The target was Maf-like protein.

Target sequence: MKIVICGSVNFPEKMKEVRAGLEELGHSVVLPASIDKDNLNSYEDAQRLKTSEDYIDRIKGERTIAHFNEIKEGDAILVVNPEKKGIPNYIGGATFAEMMFAFYCGKPIFLLNPIPDHEELAFFRDEIKGTKPVVINGDLSLVKHARA

Starting minibinder sequence: SEEEKEEKRKRLVKRIAKQLMELAGVKDEKDKEFLTEALEKLIEARDKKSKEIYRKIVREAKKKSLAIYVAAIILYVIVNAFLGGDDDDDDH

Modelled complex:
Amino acid sequence: MKIVICGSVNFPEKMKEVRAGLEELGHSVVLPASIDKDNLNSYEDAQRLKTSEDYIDRIKGERTIAHFNEIKEGDAILVVNPEKKGIPNYIGGATFAEMMFAFYCGKPIFLLNPIPDHEELAFFRDEIKGTKPVVINGDLSLVKHARA
Amino acid sequence: SEEEKEEKRKRLVKRIAKQLMELAGVKDEKDKEFLTEALEKLIEARDKKSKEIYRKIVREAKKKSLAIYVAAIILYVIVNAFLGGDDDDDDH
Repeated sequence: MKIVICGSVNFPEKMKEVRAGLEELGHSVVLPASIDKDNLNSYEDAQRLKTSEDYIDRIKGERTIAHFNEIKEGDAILVVNPEKKGIPNYIGGATFAEMMFAFYCGKPIFLLNPIPDHEELAFFRDEIKGTKPVVINGDLSLVKHARA
Repeated sequence: SEEEKEEKRKRLVKRIAKQLMELAGVKDEKDKEFLTEALEKLIEARDKKSKEIYRKIVREAKKKSLAIYVAAIILYVIVNAFLGGDDDDDDH
């Protein structure tokens, strides 16, 4: 399958690890473009990129549109939701929008970790559940077509 | 100036939103008008009542269709990503 990875670029090592695991299982994988294009290797790299005026004013929009288009063209998404801001299984606004878009496009949604259960994320938690994601708890072998 | 950056980013947000609405399959002119008005409201109210305005827009959008509902969510996220400042929108 062509798997589009969604999540925070704050975790580039984790995303590259997940890509490698999925590729080993025979999948084609698309990461958020900034991971490879800006050679992100750490949280600090991601923060430096995201606060850059050149990125915000010139690049971010193109990559945002491109990633939504990859979701539409791909077979499924896998959300990489590690702990962020002290919140386990964090899902930010952009990832939430990508999950909703994937759901609208009829694409299966896999979650690496459980759906977050934190008051600060209650704002859209019901909608996340409504996208009917499959929680894989780190088991990449569960990323597959529901039926052949 | 800061004012020039703000206006540049508002224009950028409007351009990106239009492209994403097209990608989401929003074709009906009345639906485009609804989402354009929603976008203007979100841009104007970003800091103080933005969540309340978002909730009203999403509730109305959900009554229309799944496409419009998803588009409204995307609009809110895009506005915060480019105009919200310290938002944690960092997926790209």

All structures, and all judgments of whether a substitution strengthened, weakened or preserved binding, were computed rather than measured.

In step 1, for L12D with D89K, the model expected binding to fall. Binder L12, in helix 1, had rested against target D57, whereas aspartate hardly reached it and brought a like charge. In the binder's C-terminal tail, K89 gained a backbone hydrogen bond to target K60 but placed two positive charges together. Either repulsion may have contributed, and the starting design remained the baseline.

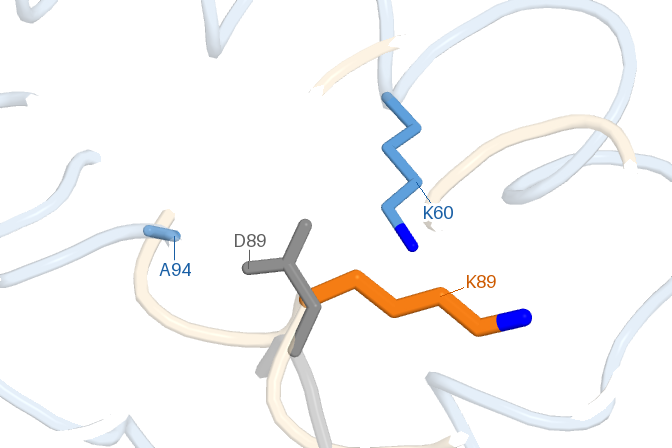
D89K with target K60 and A94, showing the old side chain in gray, the new one in orange and target residues in blue. Each close-up shows one of several predicted models, with close polar atoms joined by dashes; the text counts only contacts that most of the models share.

Step 2 evaluated K51Q with I73A, and this binder was predicted to bind more weakly than the baseline. Position 51, in helix 3, only grazed target F123 with either side chain. In helix 4, I73 had packed against target F96, A97 and M100, while alanine merely brushed the first two. Poorer coverage of this hydrophobic patch was the likelier cause.

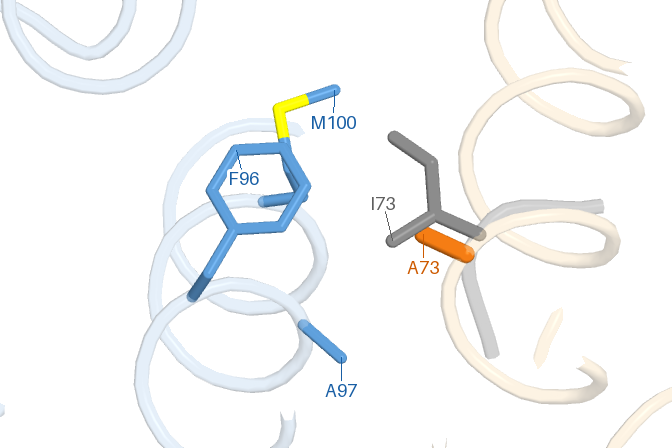
I73A with target F96, A97 and M100.

In step 3, the variant with R9A and A67F showed a large loss of predicted affinity. Removing the helix 1 arginine eliminated its salt bridge to target D57 and its packing against I56, and the bridge from binder K5 to target E53 also disappeared. In helix 4, F67 lay against target Y104, as alanine had. Lost charge pairing, despite a new bridge from binder K8 to target D57, or the ring's bulk could have been responsible.

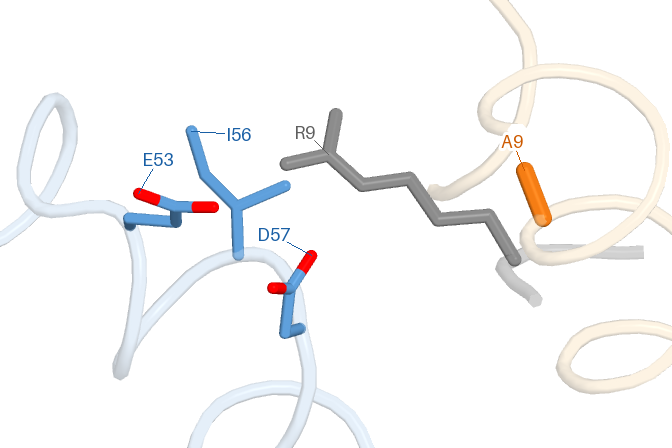
R9A with target E53, I56 and D57.

In step 4, A67R with D91S made the modelled interaction stronger relative to the baseline. Binder R67 kept the packing against target Y104 and added a hydrogen bond to it. In the tail, D91 had contacted target A94 and T95 but sat near the like-charged E98. Serine instead hydrogen-bonded to target E98 and the G7 backbone, plausibly relieving repulsion. Either substitution could have helped, and both entered the baseline.

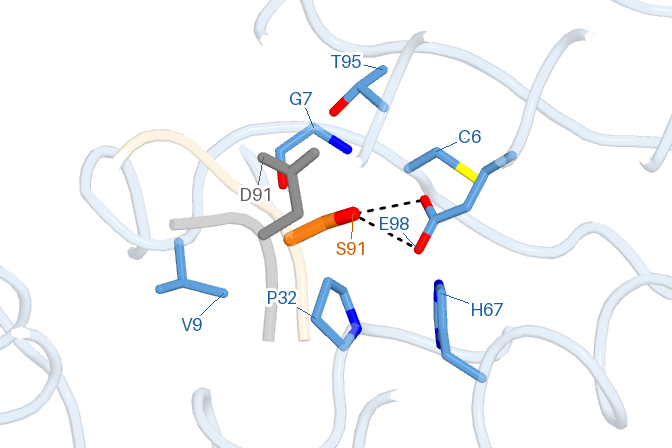
D91S with target residues including G7, T95 and E98.

The step 5 binder, carrying V70I and H92N, was predicted to underperform the baseline. In helix 4, I70 met the same target residues as valine, M100 and Y104. At the binder's C-terminus, N92 retained hydrogen bonds to target S34 and T64, added bonds to Y55 and lost packing against K60. The contacts offered no clear explanation, although isoleucine may have crowded a site suited to valine.

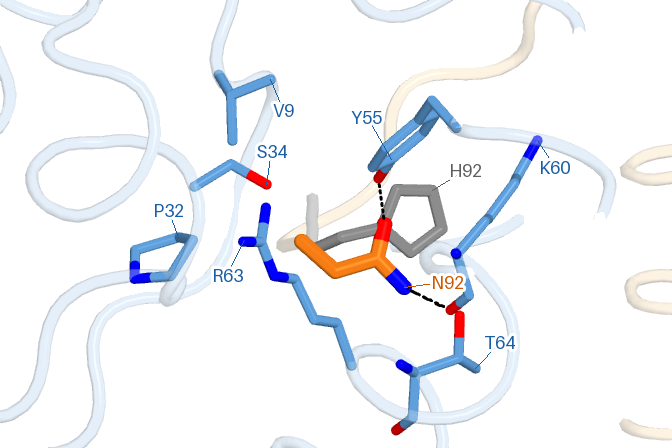
H92N with target residues including S34, Y55, K60 and T64.

In step 6, predicted affinity after R55H and D87N stood about level with the baseline, and neither was kept. In helix 3, histidine preserved the arginine's packing against target F123. In the tail, N87 gave up a salt bridge to target K85, suggesting that this charge pair contributed little.

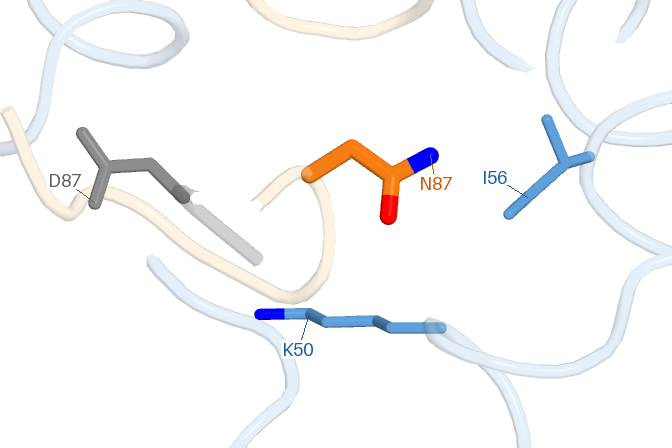
D87N with target K50 and I56, the old binder superimposed on the new pose.

In step 7, for Q19I with Y76L, the model expected binding to hold. Isoleucine in helix 1 lay against target I65, as glutamine had. In helix 4, leucine lost the tyrosine's contacts with target F123 and F124. Either that aromatic packing was dispensable or the more hydrophobic I19 compensated. The baseline was unchanged.

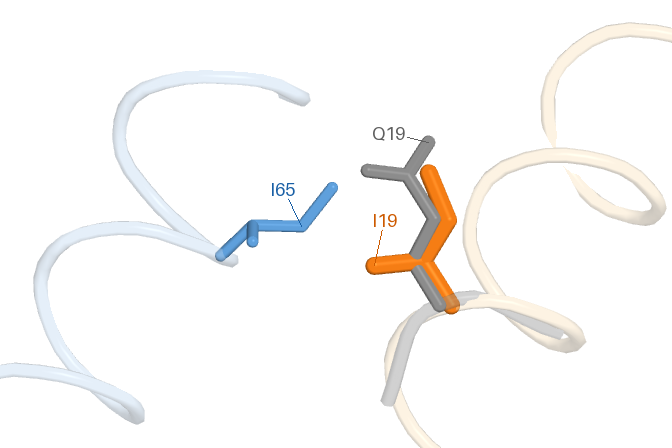
Q19I with target I65.

Step 8 evaluated A24M with D87N, and this binder was predicted to bind more strongly than the baseline. Methionine in helix 1 kept the backbone hydrogen bond to target Y104 and added packing against F101 and Y104, rings well suited to a flexible, nonpolar side chain. Binder N87 lost the bridge to target K85 and formed no lasting contact. A24M was thus the likelier contributor, though it was not tested alone. Both were carried forward.

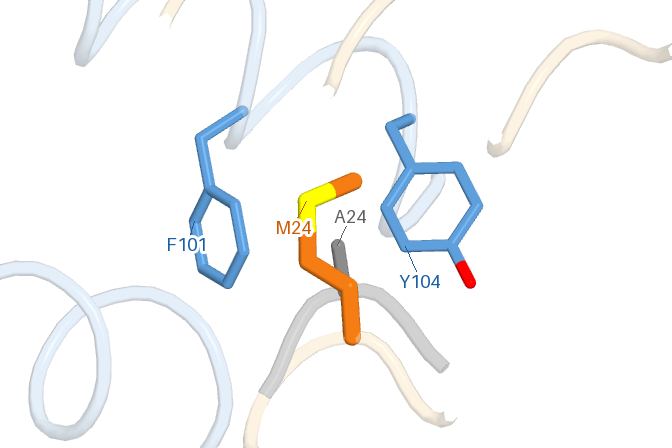
A24M with target F101 and Y104.

In step 9, the variant with R67V and Y76L showed a loss of predicted affinity. Binder V67 still touched target Y104 but lacked the hydrogen bond. Binder L76 lost target F124 and only grazed F123, which also lost its packing with binder K51 and Y54. Since Y76L had been tolerated in step 7, the cost may have come from placing β-branched valine in a helix, or from the combination.

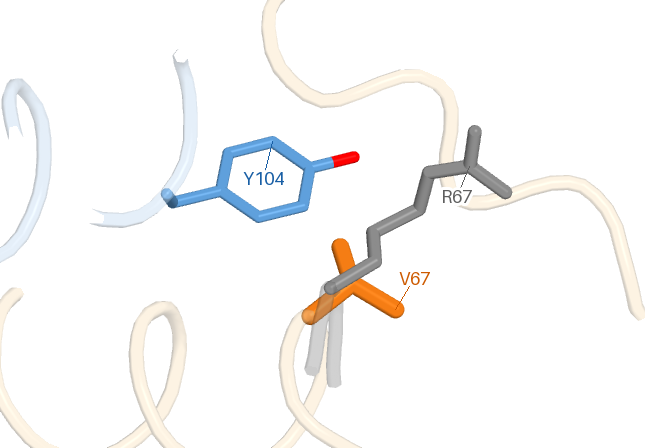
R67V with target Y104.

The step 10 binder, carrying E29P and H92N, roughly matched the baseline in predicted binding and was not adopted. Position 29, in helix 2, had no persistent target contact before or after. Binder N92 exchanged the histidine's contacts with target S34, R63 and T64 for a backbone hydrogen bond to Y55, suggesting that the terminus could rearrange at little cost.

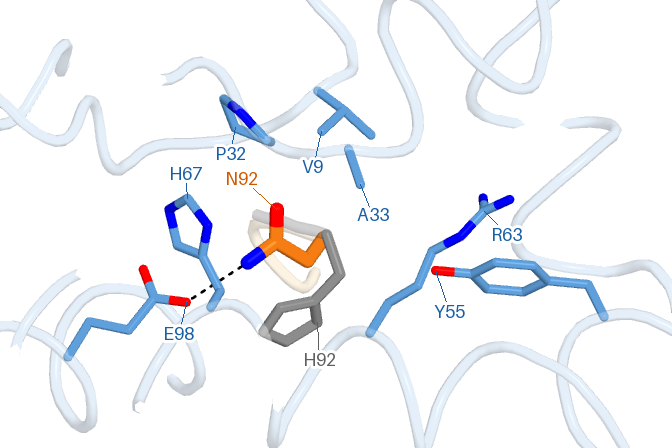
H92N with target residues including Y55 and R63.

In step 11, computed affinity after L12I and H92N stood about level with the baseline, which was retained. Binder I12 preserved the packing against target D57, consistent with a similarly sized aliphatic side chain sufficing there. Binder N92 hydrogen-bonded to target S34, Y55 and T64 and lay against R63, largely standing in for histidine.

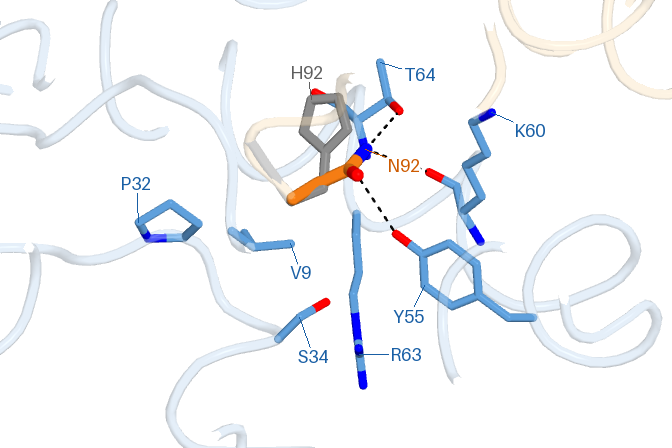
H92N with target residues including S34, Y55, R63 and T64.

In step 12, for K8R with L66Q, the model expected binding to stay about the same. In helix 1, arginine turned simple packing against target D57 into a salt bridge. In helix 4, the polar glutamine kept the leucine's contact with target F103 but lost Y104. These effects may have been small or may have cancelled, and neither substitution was kept.

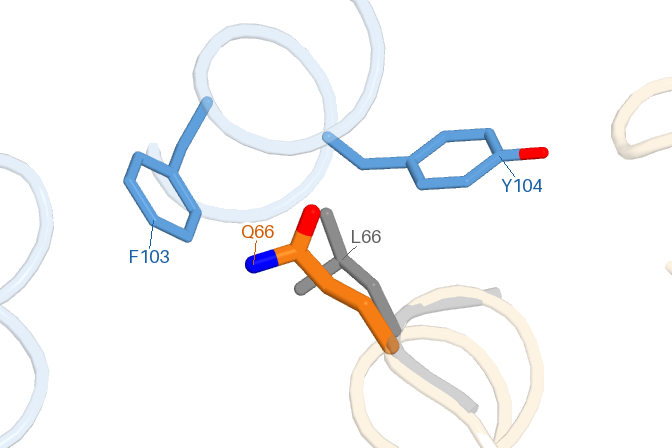
L66Q with target F103 and Y104.

Step 13 evaluated V70L with D90E, and this binder was predicted to bind far more weakly than the baseline. Binder L70 still met target M100 and Y104. In the tail, where D90 had only skimmed the target, E90 gained hydrogen bonds to target S8 and V9 and a salt bridge to K84. Elsewhere, binder R55 lost target F123. The contacts did not explain so large a drop, but together with step 5 the result suggested that position 70 had little room beyond valine.

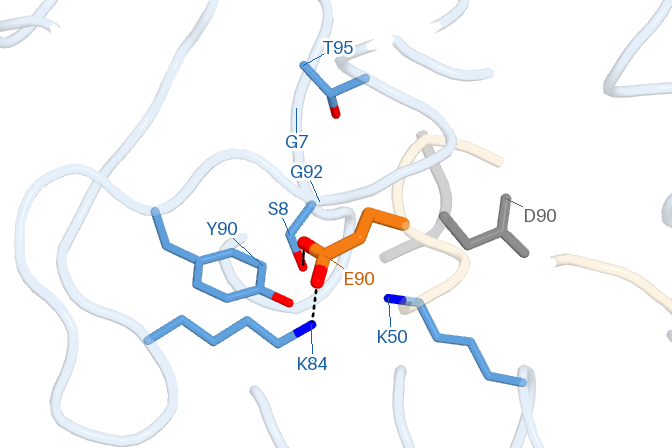
D90E with target residues including G7, S8, K50 and K84.

In step 14, the variant with K8R and R67A showed roughly unchanged predicted affinity and was not adopted. Binder A67 packed against target Y104 without the hydrogen bond, while binder R8 and D89 formed salt bridges to target D57 and K60, respectively. Either these offset the loss, or R67 mattered little and the step 4 gain owed more to D91S.

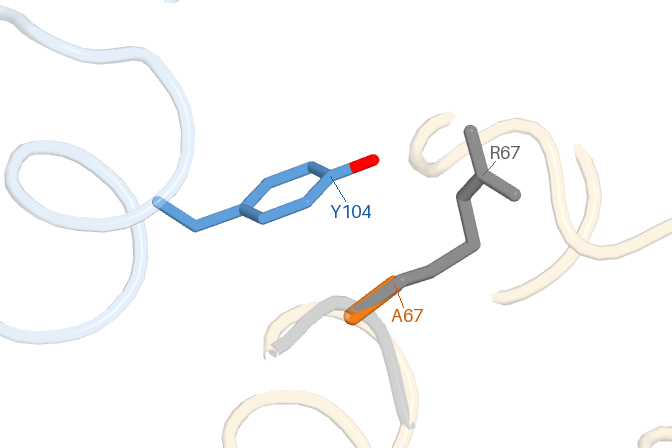
R67A with target Y104.

The step 15 binder, carrying A81Q and H92N, was predicted to perform much like the baseline and did not replace it. In helix 4, glutamine kept the backbone hydrogen bond to target K60 and added a side-chain bond and packing there. Binder N92 held only a backbone bond to target S34, again suggesting that the histidine's contacts were replaceable.

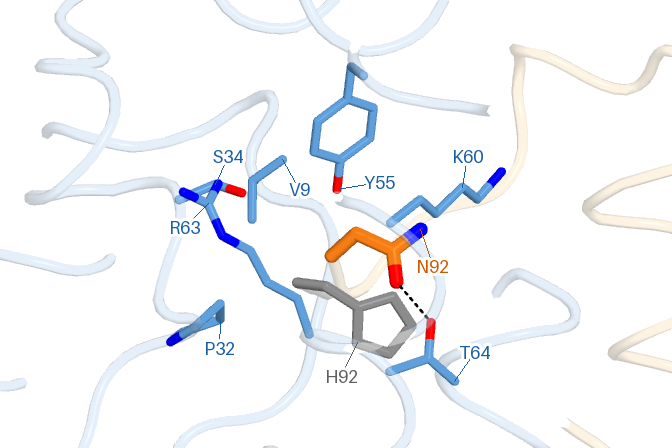
H92N with target residues including S34, R63 and T64.

In step 16, predicted affinity after I74V and F82Y, both in helix 4, stood below that of the baseline. The shorter V74 retained target F68 and A97 but no longer reached F101. Binder Y82 stayed against target K60 and hydrogen-bonded to the G61 backbone, but lost I56. Each substitution gave up hydrophobic packing, so either could have caused the decline.

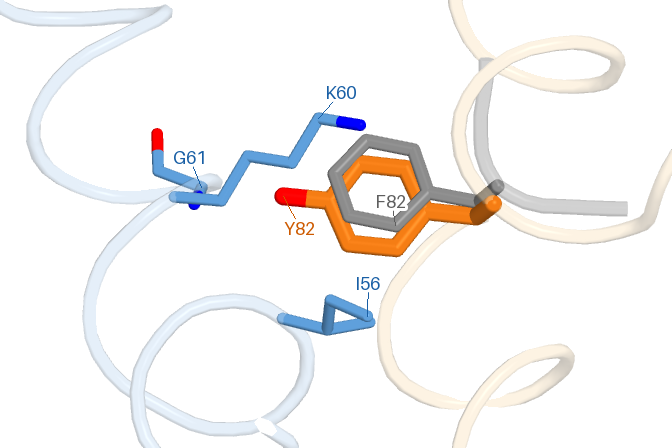
F82Y with target I56, K60 and G61.

The best design overall came from step 8 and carried A24M, A67R, D87N and D91S. It was predicted to bind more strongly than the starting design, and its interface was modelled with confidence.

Final sequence: SEEEKEEKRKRLVKRIAKQLMELMGVKDEKDKEFLTEALEKLIEARDKKSKEIYRKIVREAKKKSLRIYVAAIILYVIVNAFLGGDNDDDSH

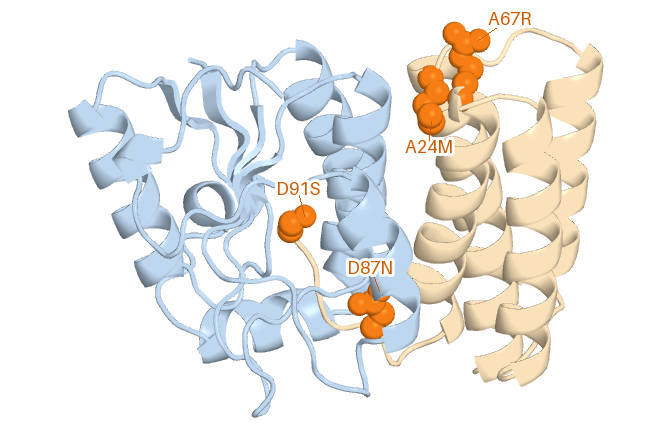
The final complex, with the target in pale blue, the binder in pale orange and side chains that differ from the start as orange spheres.

The predictions favored hydrophobic coverage of target F68, F96, A97, M100, F101 and Y104 by binder helices 1 and 4. Because substitutions came in pairs, individual preferences remained inferences. On the binder, they pointed to a long nonpolar side chain at 24, alongside L20 and L23, with valine at 70, isoleucine at 73 and 74, and phenylalanine at 82. They also favored arginine at 9, facing target D57, and a small neutral hydrogen-bond donor at 91, facing target E98. Binder positions 8, 19, 55, 66, 81, 87 and 92 appeared more permissive. The changes to avoid in the binder were enlarging 70, shortening 9, 73 or 74, placing valine or phenylalanine at 67, and setting like charges beside target D57, K60 or E98.